Client: The site on this 5'-deoxynucleotidase has an isoleucine that offers a binder both a nonpolar side chain and a backbone for hydrogen bonding.

The target: MFDFILHLKTIPRSGWQKKIGIKRPESVADHAYGVAAIAMILSDSKRLDSAKVLKMAILHDLAESITGDLTPEDGPKSKKTKLENLAMKKILSTLEPKTKNQYHAIWMEYQKNQTPEAKLLHQVDKLEMALQANIYKKFGYSKQKLKPFFDSAKKQITDPKIKKLLQKILLNS

The starting minibinder: SFEEDYFSFFEANGYGLSEEDKELILELLILFLMNLVKFSPLSPETAAELEKEIRKTHKELQKFDSEDGSIDRMYNRFFNQ

The two are predicted to dock like this:
Amino acid sequence: MFDFILHLKTIPRSGWQKKIGIKRPESVADHAYGVAAIAMILSDSKRLDSAKVLKMAILHDLAESITGDLTPEDGPKSKKTKLENLAMKKILSTLEPKTKNQYHAIWMEYQKNQTPEAKLLHQVDKLEMALQANIYKKFGYSKQKLKPFFDSAKKQITDPKIKKLLQKILLNS
Amino acid sequence: SFEEDYFSFFEANGYGLSEEDKELILELLILFLMNLVKFSPLSPETAAELEKEIRKTHKELQKFDSEDGSIDRMYNRFFNQ
């Protein structure tokens, strides 16, 4: 398991390279850290279960240490889901049964997106993406190529506090 | 050994599994190996050994009646780039 955690640091966020042509984009692990840190702050302010939110954030993209960051262009969503489910089953297989079952349940909670914690993390995932896009804009990457990332975040973020954070960031850019 | 650790991680595949499950495990293995070669700071010798394993795994995958060509496209792109 630990090798897959560390290997995630080498997996690039493929969408940045594909869409804006950046040669050395952030890793999936860089993204996961950003999501975890932002979600920790917001879950504490909302009095959610922030220990579960942190575990969920660390786990949510861990399958990509094996599959890589698969995009819709790489194949059908049903294949991606099957590969990610198998990857997570194998990564967690070395854990003590009680811990394995807990982490698998947390990962499934994220996938189902029904609890307040999962809903927060899904929206923080999009907020983090928009924040990273804004950093690349400040580094001189094309506003036109970056616009779909900002538009996607605007569409998918429904939480009023997270919306307000996104709007503040976009106004100050 | 690095290779033995990762290959043993996938070696439980095949026994008592459906043909679909065997195919899925091999697809996961070839994705993992291609990503290791692309993104990890491997020695040239290790990279060459993993490339041989990628080709071998692809040959095994060709024995299955695949429903989509996504893995084949990624494999071809990997060796043509």
């Amino acid at each position: 398991m630990f090798d897959f955690i560390l290997h995630l640091k080498t997996i690039p966020r493929s969408g940045w390279q594909k869409k804006i042509g950046i040669k050395r984009p952030e890793s999936v692990a860089d993204h996961a850290y950003g999501v975890a840190a932002i979600a920790m702050i917001l879950s504490d302010s909302k009095r959610l279960d922030s220990a579960k939110v942190l575990k969920m954030a660390i786990l949510h993209d861990l399958a990509e240490s094996i599959t890589g960051d698969l995009t819709p262009e790489d194949g059908p969503k049903s294949k991606k889901t099957k590969l990610e489910n198998l990857a997570m089953k194998k990564i967690l297989s070395t854990l003590e049964p009680k811990t394995k079952n807990q982490y698998h349940a947390i990962w499934m909670e994220y996938q189902k997106n029904q609890t307040p914690e999962a809903k927060l993390l899904h929206q923080v995932d999009k907020l983090e993406m928009a924040l990273q896009a804004n950093i690349y804009k400040k580094f001189g990457y094309s506003k036109q190529k970056l616009k779909p990332f900002f538009d996607s975040a605007k569409k998918q973020i429904t939480d009023p506090k997270i919306k307000k954070l996104l709007q503040k960031i976009l106004l100050n850019s | 050994s690095f290779e033995e650790d990762y290959f043993s991680f996938f070696e439980a595949n095949g026994y008592g599994l459906s043909e679909e499950d065997k195919e899925l495990i091999l697809e996961l293995l070839i994705l993992f190996l291609m990503n290791l070669v692309k993104f990890s700071p491997l020695s040239p010798e290790t990279a060459a050994e993993l490339e041989k394993e990628i080709r071998k795994t692809h040959k095994e995958l060709q024995k299955f009646d695949s429903e989509d060509g996504s893995i084949d496209r990624m494999y071809n792109r990997f060796f043509n780039q």

How do they meet?

Consultant: That isoleucine is I66. From the binder's second helix, L28 and F32 rest against it, while N35 hydrogen-bonds to the target backbone at I66 and T67. Binder E20 forms a salt bridge with target K82, as E27 and D68 do with target K79. All structures and effects on binding discussed here are computed, not measured.

Client: What does L28->K do in the first round?

Consultant: It scores far below the start, which remains our template, the best design so far. The leucine sits among target I66, L83, L86 and A87, and with lysine the binder cannot be placed reliably. Burying a charge in that nonpolar patch is probably costly.

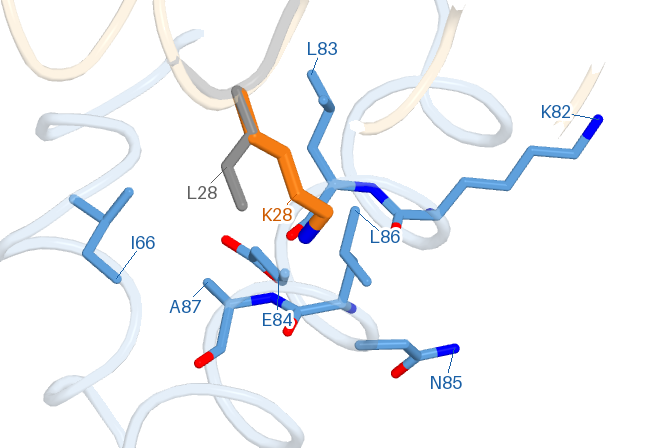
L28->K overlaid on the template's pose, with the old side chain gray, the new one orange, and target residues including I66, L83 and L86 blue. These views use one predicted model apiece and draw its polar contacts as dashes; the text follows the consensus of the predictions, so the two can differ.

Client: And L28->K/D68->L?

Consultant: Predicted affinity decreases sharply, again with no dependable pose. In the template, loop residue D68 touches target P76 and pairs with K79. Leucine cannot make that salt bridge, but L28->K is damaging enough alone to hide any added cost.

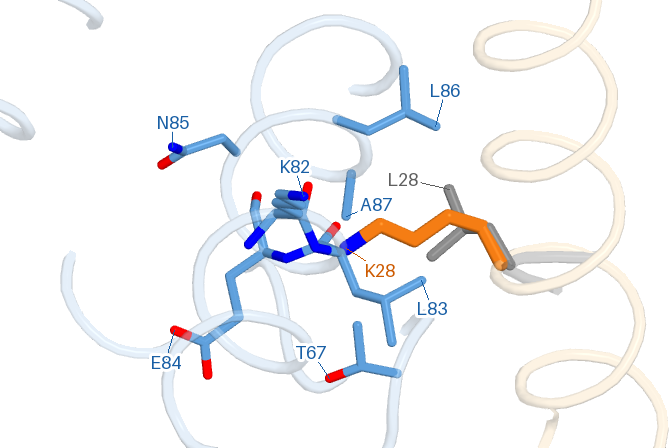
L28->K superimposed on the template's pose near target L83, L86 and A87.

Client: What about F9->A/L36->N?

Consultant: It scores level with the template and is not kept. On the first helix, position 9 loses its packing against target F4 and K90 but retains a backbone hydrogen bond to K90. On the second, N36 only grazes target H7, where leucine rested. Those packing contacts appear dispensable.

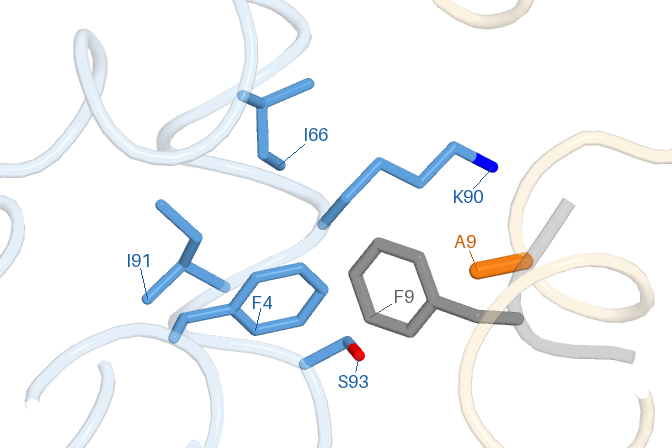
F9->A beside target F4 and K90.

Client: How does L28->M fare?

Consultant: Predicted affinity is about unchanged, and leucine stays. Methionine still reaches target I66, L86 and A87, though not L83. A flexible nonpolar chain seems an adequate substitute.

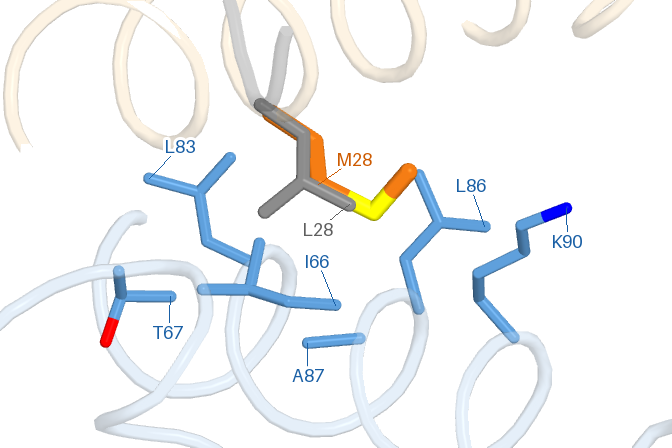
L28->M among target I66, L83, L86 and A87.

Client: And F9->Y/L24->Y?

Consultant: The pair is less likely to bind, by the model. Y9 loses target F4 and the hydrogen bond to K90. On the second helix, Y24 keeps target K82 and L83 but trades L86 for K79. Either tyrosine may fit poorly, and this round cannot separate them.

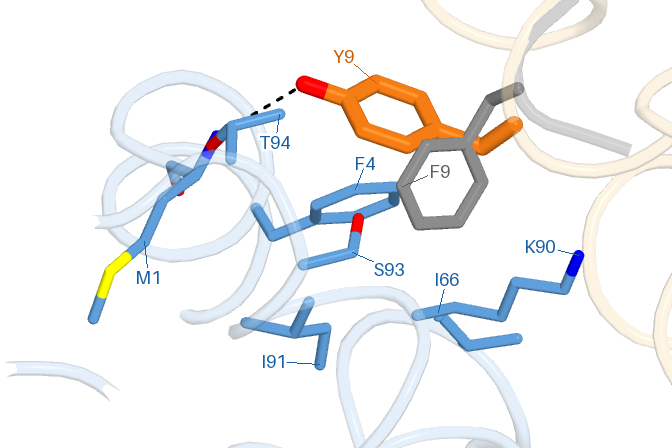
F9->Y near target F4, K90, S93 and T94.

Client: What happens with L28->F?

Consultant: It scores far below the template, and no convincing complex emerges. Phenylalanine is nonpolar too, so the likely problem is shape: a rigid ring may not fit between target I66, L83, L86 and A87.

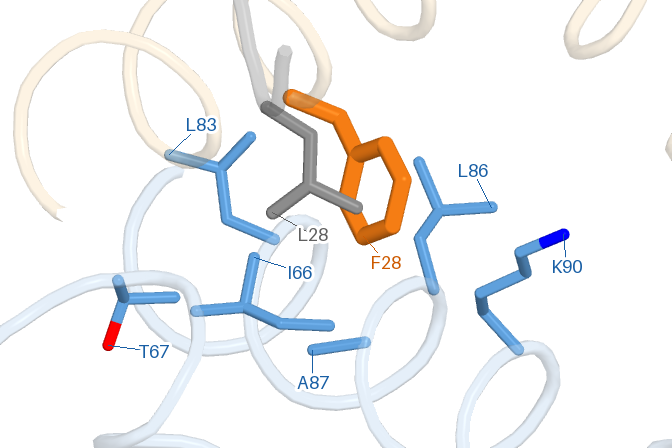
L28->F with target I66, L83, L86 and A87.

Client: And L28->R/S70->A?

Consultant: By the model, binding is much less likely, and the pose is unresolved. S70, on the fourth helix, only brushes target D74 and G75 in the template. Given the lysine result, I suspect the arginine, though it is not tested alone.

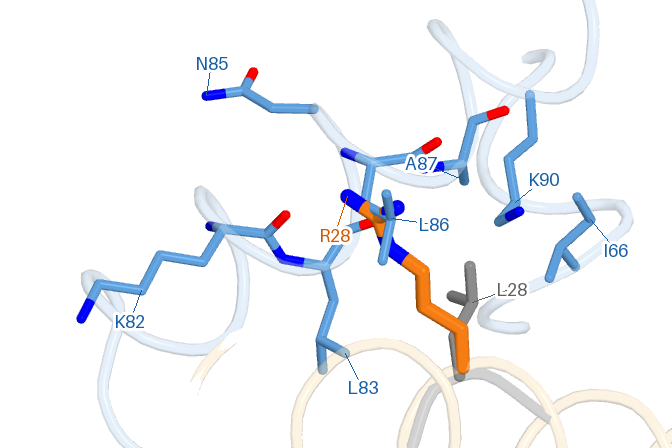
L28->R laid over the template's pose by target I66, L83 and L86.

Client: What comes of F32->M/F39->R?

Consultant: Predicted affinity decreases greatly, leaving no trustworthy pose. The second helix loses the F32 ring from target F4 and I66, and the F39 ring from T10 and P12. Either loss, or the new charge, could be responsible.

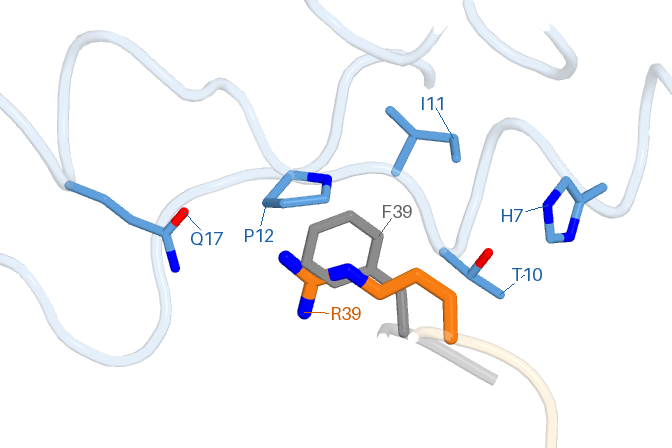
F39->R near target H7, T10 and P12.

Client: How about F39->W/T46->E?

Consultant: This scores above the template and replaces it. W39 lies against target T10 and P12 as phenylalanine did, while position 46, on the third helix, has no lasting contact either way. Binder Y6 gains target K90, and N35 loses its hydrogen bond to I66. The broader ring may cover the proline better, but the credit belongs to the pair.

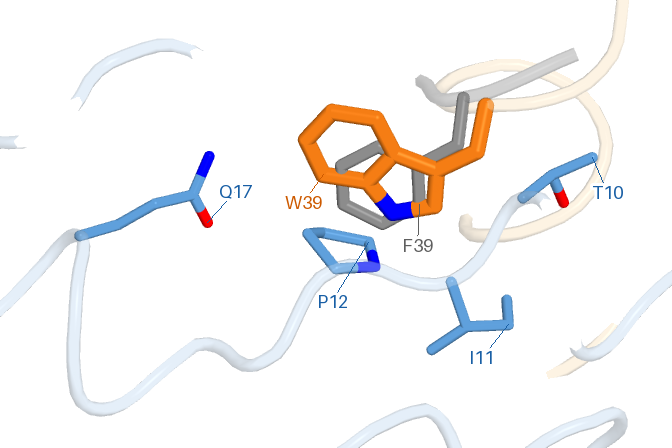
F39->W beside target T10, I11 and P12.

Client: What does E3->R do on that template?

Consultant: Predicted affinity increases, so R3 is carried forward. Neither side chain at this first-helix position touches the target consistently, and the contacts do not explain the gain.

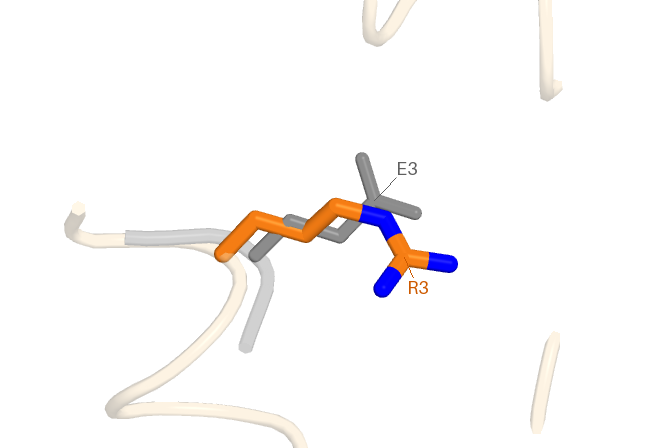
E3->R, with no target residue close enough to draw.

Client: And L28->A?

Consultant: It is far less likely to bind, by the model, and has no reliable placement. Alanine is presumably too short to fill the space leucine occupies among target I66, L83, L86 and A87.

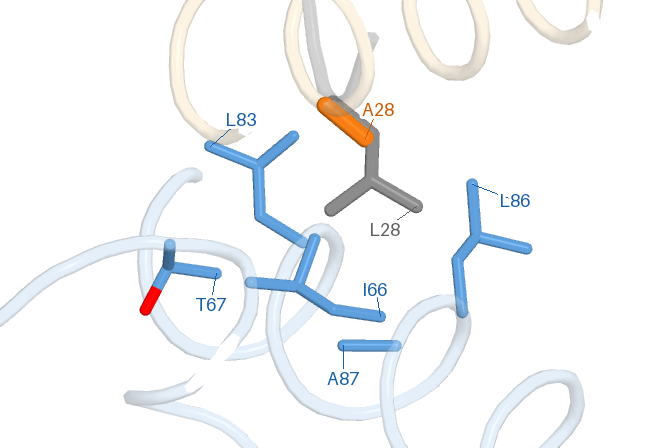
L28->A overlaid on the template's pose among target I66, L83, L86 and A87.

Client: What about F10->Y/F32->E?

Consultant: Predicted affinity increases, and this becomes the template. On the first helix, Y10 leaves target K90, stays against L86 and adds a hydrogen bond to its backbone, plausibly through the new hydroxyl. E32 keeps phenylalanine's packing and backbone-to-backbone hydrogen bond with target I66, so neither needs a ring.

Elsewhere, binder N35 regains its bond to I66, W39 reaches target I11 and S40 hydrogen-bonds to target H7, although binder D5 loses a salt bridge with K90. The extra hydrogen bonds may explain the gain, but neither mutation can claim it alone.

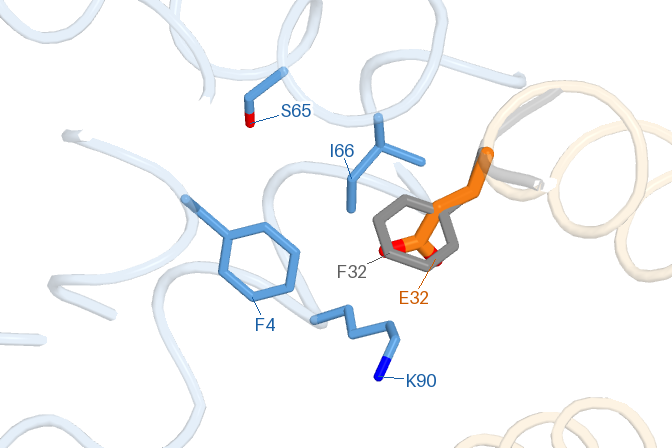
F32->E near target F4, S65, I66 and K90.

Client: How does E11->R/E32->Y compare?

Consultant: It scores far below the new template. Position 11, on the first helix, has no stable contact before or after. Y32 keeps the I66 contacts and adds target F4. Binder Y15 gains a hydrogen bond to target K89, while W39 loses I11. These shifts do not readily explain so large a drop.

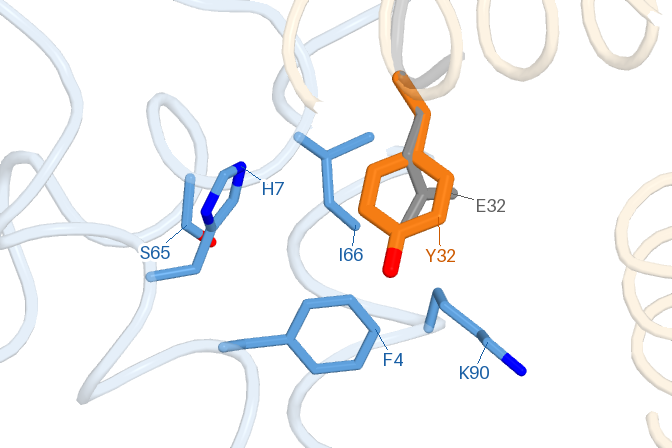
E32->Y beside target F4, H7 and I66.

Client: And M74->I?

Consultant: It is about as likely to bind, by the model, so methionine stays. This fourth-helix position keeps target D74 but loses L70, suggesting that the L70 contact adds little.

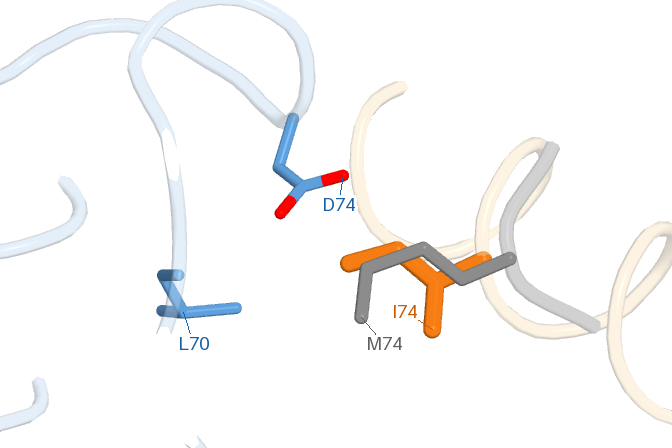
M74->I with target L70 and D74.

Client: What does the round with W39->Y/S70->H show?

Consultant: Predicted affinity holds steady, and the template stands. Y39 reproduces tryptophan's contacts with target T10, I11 and P12. H70 loses serine's hydrogen bond to the target D74 backbone but rests against D74 and G75. Binder S40 also loses its bond to H7, with no evident net cost.

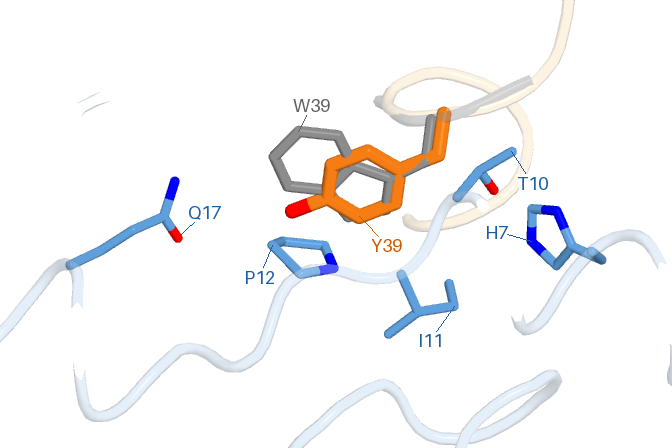
W39->Y near target H7, T10, I11 and P12.

Client: And E32->Y alone?

Consultant: It scores below the template. Tyrosine touches target F4 as well as I66, but the backbone hydrogen bond to I66 disappears. That cannot be the whole explanation, because E11->R/E32->Y keeps the bond and also loses out. Perhaps the long, rigid side chain fits awkwardly.

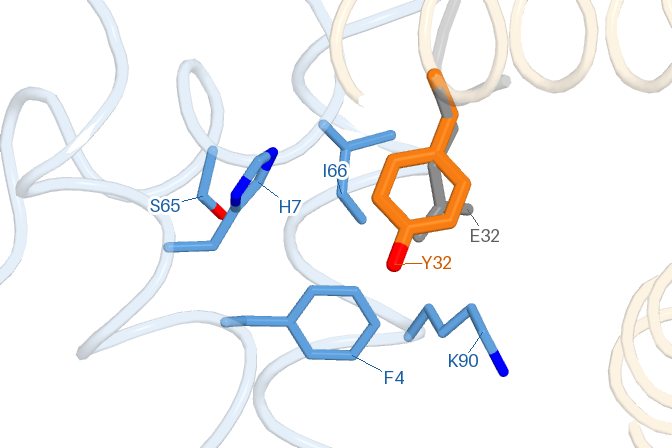
E32->Y with target F4, S65 and I66.

Client: What about W39->Y by itself?

Consultant: It scores about the same, and tryptophan stays. Tyrosine preserves the backbone hydrogen bond to target T10 and covers T10, I11 and P12, while binder S40 again lets go of H7. Either ring seems to suit this surface.

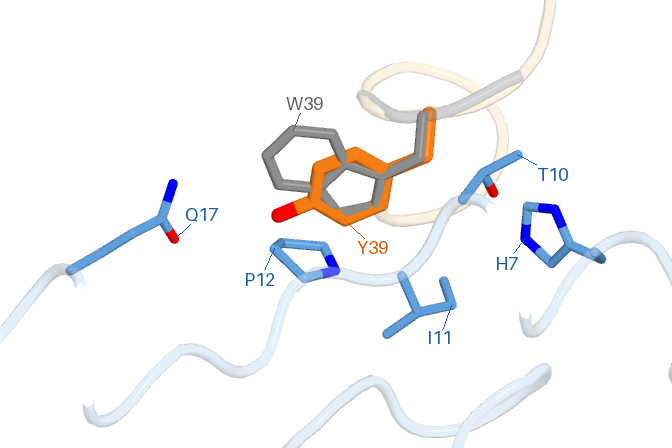
W39->Y beside target T10, I11 and P12.

Client: Which design comes out best overall?

Consultant: The one carrying E3->R/F10->Y/F32->E/F39->W/T46->E. It scores far above the start, and its interface is predicted with confidence.

Its sequence: SFREDYFSFYEANGYGLSEEDKELILELLILELMNLVKWSPLSPEEAAELEKEIRKTHKELQKFDSEDGSIDRMYNRFFNQ

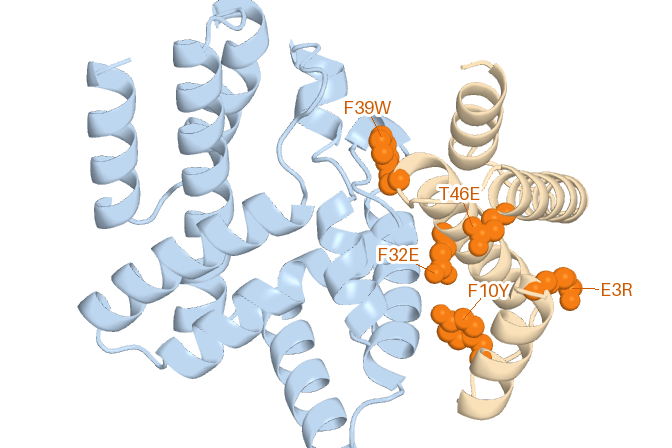
The final complex, with the target pale blue, the binder pale orange and side chains that differ from the start as orange spheres.

Client: So what does this target want from a binder?

Consultant: The predictions favor a medium-sized, nonpolar side chain at binder position 28, leucine or methionine, facing target I66, L86 and A87. Around it, binder L24 and L31 add packing, N35 bonds to the target backbone, and acidic E20, E27 and D68 meet target K82 and K79, though no round isolates those contributions.

They also favor tryptophan or tyrosine at binder 39 over target T10, I11 and P12, and the combination of binder Y10 and E32, bonded to the backbone of target L86 and I66. Binder R3 helps for reasons the contacts leave open, while positions 9, 36, 70 and 74 tolerate some change.

By the model, the main things to avoid are a positive charge, a ring or a very small side chain at 28. Tyrosine at 32 is also disfavored, as are the pairs F9->Y/L24->Y and F32->M/F39->R.